The starting design is a 69-residue minibinder against the resolvase/invertase-type recombinase catalytic domain of Escherichia coli protein uvp1.

Target: MIIGYARKSTHLQDVTHQVDELTKAGCEQIYHEQISRGGSKRAKNGAPELENCLKALREGDTLVVWALDRLGGSLSQVITLLDDLKKRGITFIAIKDRIDTSAPVIGEIYTHLMAIFSNFERNRNIERTRSGLAAARARG

Starting design: MSLRIIDDPERNTVTGILRVGDREYAGTVPRAQFERVERAFADPDDDDDETNYLLLAIFLLLAGLSAQQ

Modelled complex:
């Protein structure tokens, strides 16, 4: 199944264009994030329609968005989400950013890209811990 | 294994390069596309330039290699 996700941050954003492009891409269902009066501060962690969309996705399905930033959050959070989708056997397409994780060459490199990212984050956390410990010993 | 970004102002493109053993992969996008993504995800409170560099390089490979298919 091809499932679309659309998100707007304000009424100044034209979600109609997103829905049109998602429909042209073959999306059979489109989840649309709505902004409520109490929901804007929770955008980093609280995207209930995105959560519903991710729960509906199954192996072999495709998730389509207009652009990466329509997922919300940081680029790190987006890449983590793409890794989760790949592990679940779900294809991801970002139309504007021209990303399609079903491309064969992406399959070859995906594990390497995610391993580099995970390893860098772990090494950076270890380095910060060692620096803090060394500073405490020097003062101690 | 290495991951880096090459800027080509003459062609107005940006390329992410992944090297794994003897293999090299290159994902090239127009500069305007790279700058749009860079701006969309800019966080003035985030001073971790190494992480931002890595994330943008991953984007370049995902987008540039996808578009070449």

The binder's second helix lays L54, L55, I58, F59 and L62 across a largely hydrophobic surface that includes target L75, I79, I99, L113 and F120. F41, on the first helix, sits against target L68, L75 and V78, while the strands cover target I109, H112 and L113. Residues belong to the binder unless marked as the target's.

All structures and outcomes here are computed rather than measured. Each variant is compared with the reference, the best design so far.

## Variant 1

Is Q33->E + R36->A + D45->E + S66->A better, worse or a tie?

Prediction: Worse. In the first helix, Q33 and R36 lose their hydrogen bond and salt bridge to target D97, and in the second, S66 loses its bond to the target D100 backbone. A new salt bridge from E33 to target R98 apparently cannot compensate.

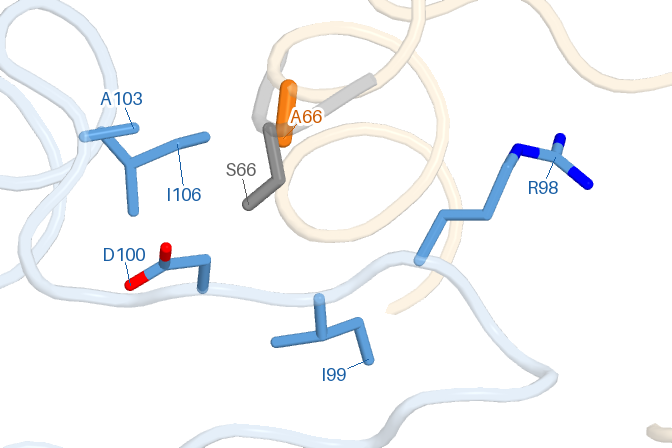
S66->A near target I99, D100 and I106, with the old side chain gray, the new one orange and target residues blue. Dashes in these pictures mark polar contacts in a single prediction; the text follows the consensus of the predictions, so the two can differ.

## Variant 2

Does M1->P + D45->E + E50->D + L61->M cost any predicted binding?

Prediction: No, it gains slightly and becomes the reference. On the second helix, M61 reaches target I109 as well as L113, perhaps because methionine is longer and more flexible. P1 loses target H112, D50 stays against target F120, and E45 makes no lasting contact.

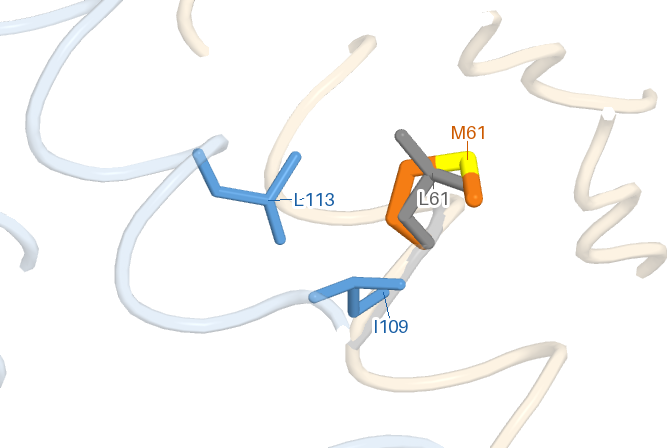
L61->M beside target I109 and L113.

## Variant 3

What is the verdict on P1->M + M61->L?

Prediction: Neutral, so the reference stays. M1 regains target H112 while L61 gives up target I109, and the two reversions may offset each other.

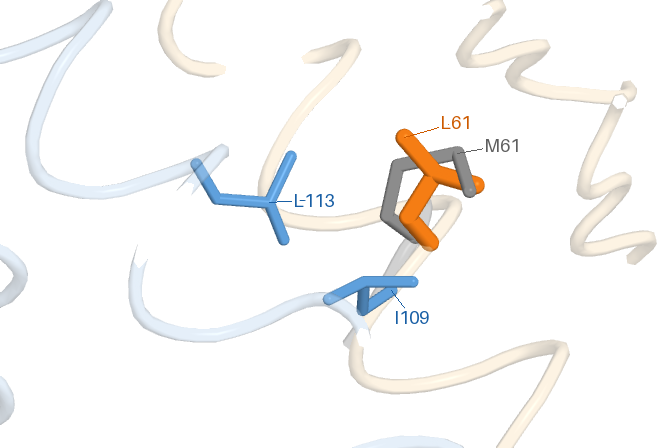
M61->L beside target I109 and L113.

## Variant 4

Is T51->R + S66->A better, worse or a tie?

Prediction: Better, and both mutations carry forward. Early in the second helix, T51 touches only target F120. The longer arginine keeps that contact, hydrogen-bonds to target S76 and forms a salt bridge with target E121, plausibly outweighing the nearby positive charge of target R124. A66 trades target I99 and D100 for I106.

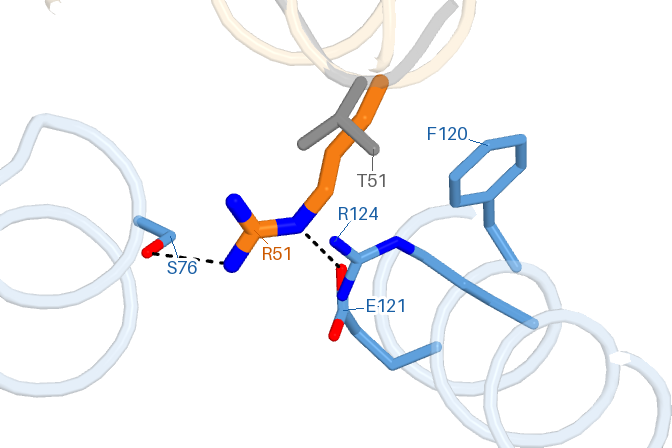
T51->R among target S76, F120, E121 and R124.

## Variant 5

Does R4->H + A63->R cost any predicted binding?

Prediction: Yes, a great deal. On the second helix, A63's contact with target I99 gives way to a salt bridge with target D97. Position 4, previously unengaged on the first strand, meets target E127 and T129. The binder shifts and L18 leaves target L113, suggesting that the new polar contacts poorly replace hydrophobic packing.

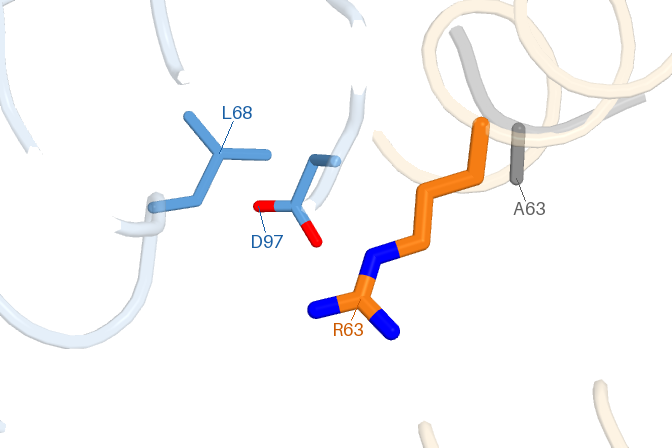
A63->R near target L68 and D97, with the old binder overlaid on the new pose.

## Variant 6

What is the verdict on P1->M + F59->Y?

Prediction: Neutral, and neither is kept. Tyrosine preserves the ring's contacts and adds a hydrogen bond to target D97, while M1 reaches target H112. However, L3 and L18 lose target L113, possibly cancelling any gain.

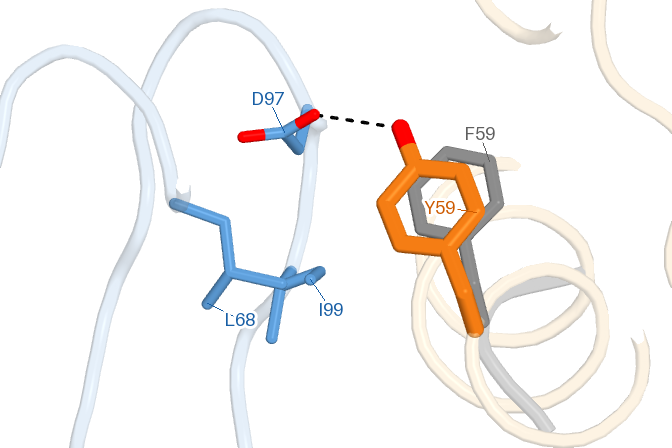
F59->Y beside target L68, D97 and I99.

## Variant 7

Is Y25->W + F59->Y better, worse or a tie?

Prediction: Better, making this the reference. Y59 again bonds to target D97. On the third strand, W25 retains the hydrogen bond to target E108 and contact with I109, but loses target V105. The tie in variant 6 suggests that tryptophan or the pairing matters, though the contacts do not show why.

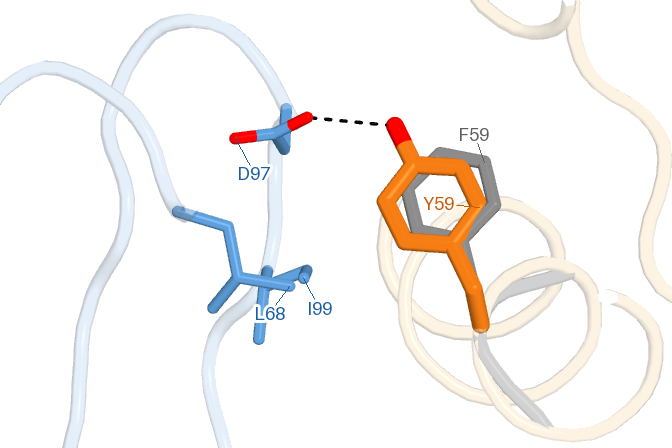
F59->Y with target L68, D97 and I99.

## Variant 8

Does L55->A + A63->R cost any predicted binding?

Prediction: Yes, it weakens. The short A55 no longer reaches target F117. R63 leaves target I99 and bonds to the backbone of target K96 and D97, close to positively charged target R98. Lost packing and repulsion may both contribute.

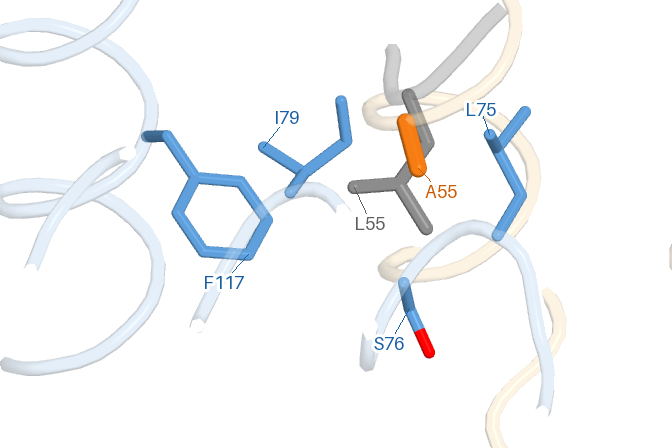
L55->A among target L75, S76, I79 and F117.

## Variant 9

What is the verdict on L55->F + L62->M?

Prediction: Detrimental. F55 gains target L68 but loses S76 and F117, while M62 exchanges target Y110 and L113 for L82. Both remain hydrophobic, so shape probably matters along this face of the helix.

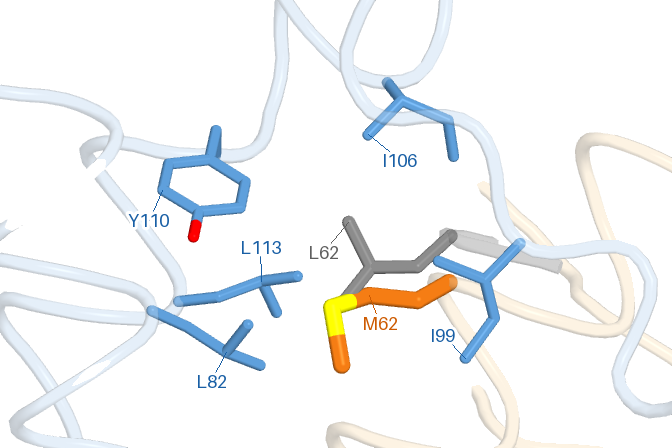
L62->M among target L82, I99, Y110 and L113.

## Variant 10

Is L3->I + L55->A better, worse or a tie?

Prediction: A tie, leaving the reference unchanged. I3, on the first strand, loses target L113, and A55 keeps only target L75. New contacts from neighboring binder residues to target T129 and A134 may make up the difference.

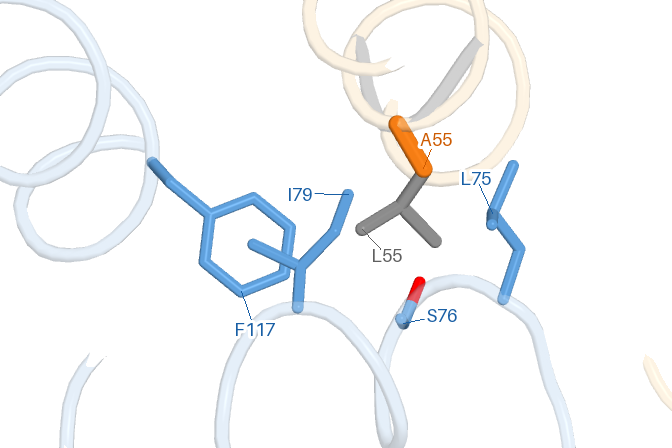
L55->A near target L75, S76, I79 and F117, with the old binder overlaid on the new pose.

## Variant 11

Does D50->E + R51->L cost any predicted binding?

Prediction: No, it holds about level, and the reference stays. Leucine still touches target F120 but cannot make arginine's polar bonds to target S76 and E121. The longer E50 adds salt bridges to target R124 and R137, which may compensate.

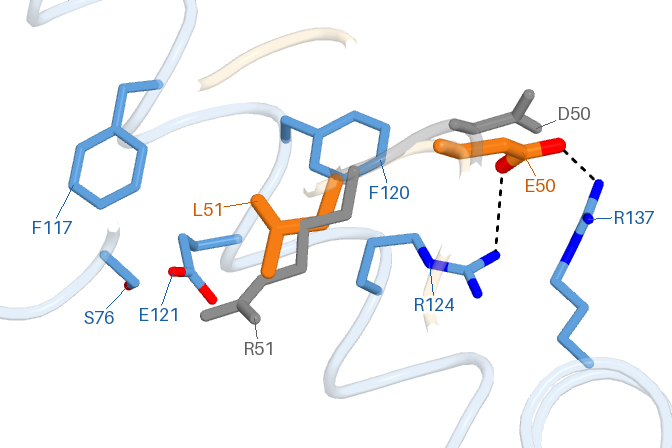
D50->E + R51->L near target S76, F120, E121, R124 and R137.

## Variant 12

What is the verdict on Q33->W + Y59->K?

Prediction: Strongly detrimental. The binder cannot be placed reliably, so its new contacts are unknown. Both replaced residues hydrogen-bond to target D97 in the reference, and a charged lysine may be a poor substitute for a ring against target L68 and I99.

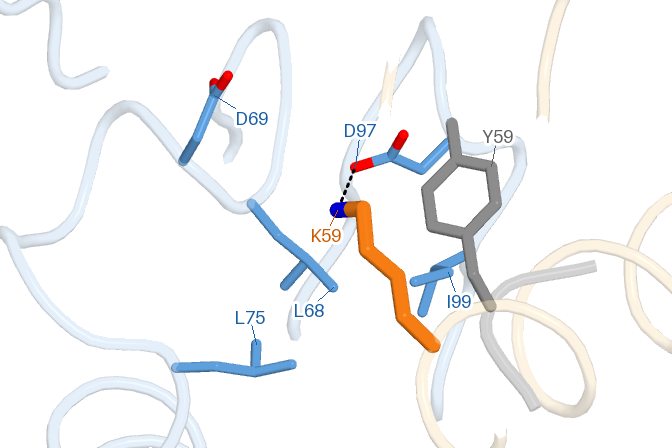
Y59->K with target L68, D69, L75, D97 and I99.

## Variant 13

Is W25->Y + R36->S + R51->S + L55->A better, worse or a tie?

Prediction: Worse. Y25 lacks the bond to target E108, and A55 retains only target L75. S51 makes hydrogen bonds but loses the salt bridge to target E121. Together these losses may outweigh removing R36's like charge beside target K96.

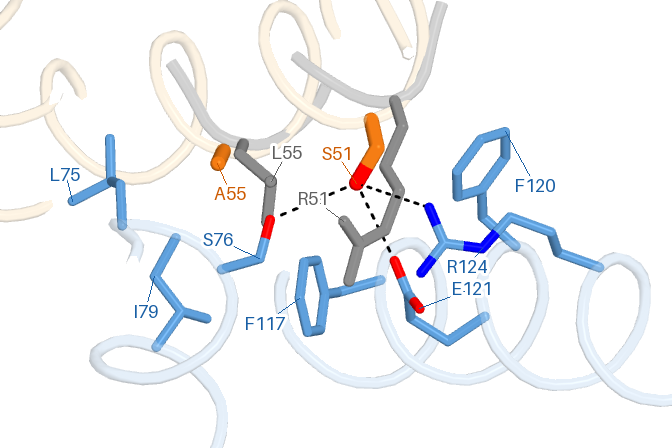
R51->S + L55->A near target L75, S76, F117, E121 and R124.

## Variant 14

Does R31->K + Q33->E + R51->A + L55->A cost any predicted binding?

Prediction: No, it roughly holds, and the reference stays. A51 only grazes arginine's former partners, A55 again keeps just target L75, and K31 has no stable contact. New salt bridges, including E33 to target K96 and D50 to target R124, may balance the losses.

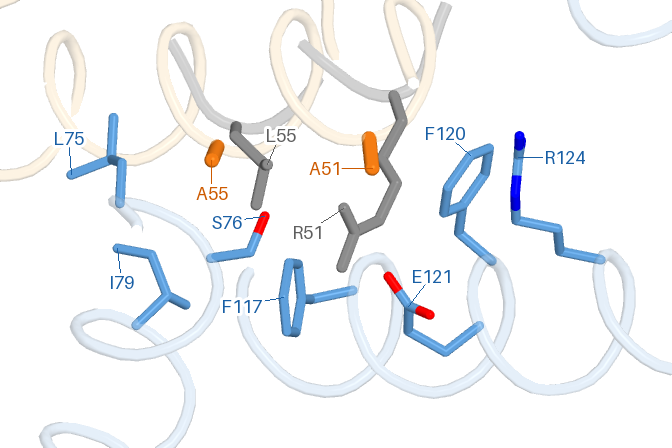
R51->A + L55->A near target L75, S76, F117, F120 and E121.

## What the predictions favor

The best design is variant 7, predicted to be far better than the start, with a confidently modelled interface. It carries M1->P + Y25->W + D45->E + E50->D + T51->R + F59->Y + L61->M + S66->A.

Final design: PSLRIIDDPERNTVTGILRVGDREWAGTVPRAQFERVERAFADPEDDDDDRNYLLLAIYLMLAGLAAQQ

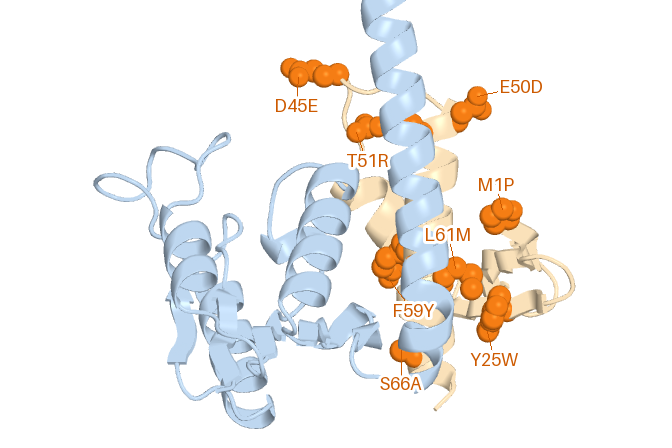
The final complex, with the target pale blue, the binder pale orange and mutated side chains as orange spheres.

The predictions favor a hydrophobic second-helix face of L54, L55, I58, M61, L62 and L65, flanked by F41 and by L3 and L18 on the strands. They also favor aromatic side chains that can hydrogen-bond, with W25 at target E108 alongside Y59 at target D97. Arginine at 51 suits target S76 and E121, although variants with leucine or alanine tie when salt bridges form elsewhere.

Leucine is the safer choice at 55 and 62, since variants with A55 at best tie and F55 with M62 fares worse. Position 63 appears best kept small beside target I99, as both arginine variants lose, and W33 with K59 is a pairing to avoid. All these mutations come in groups, so each single-position preference remains an inference.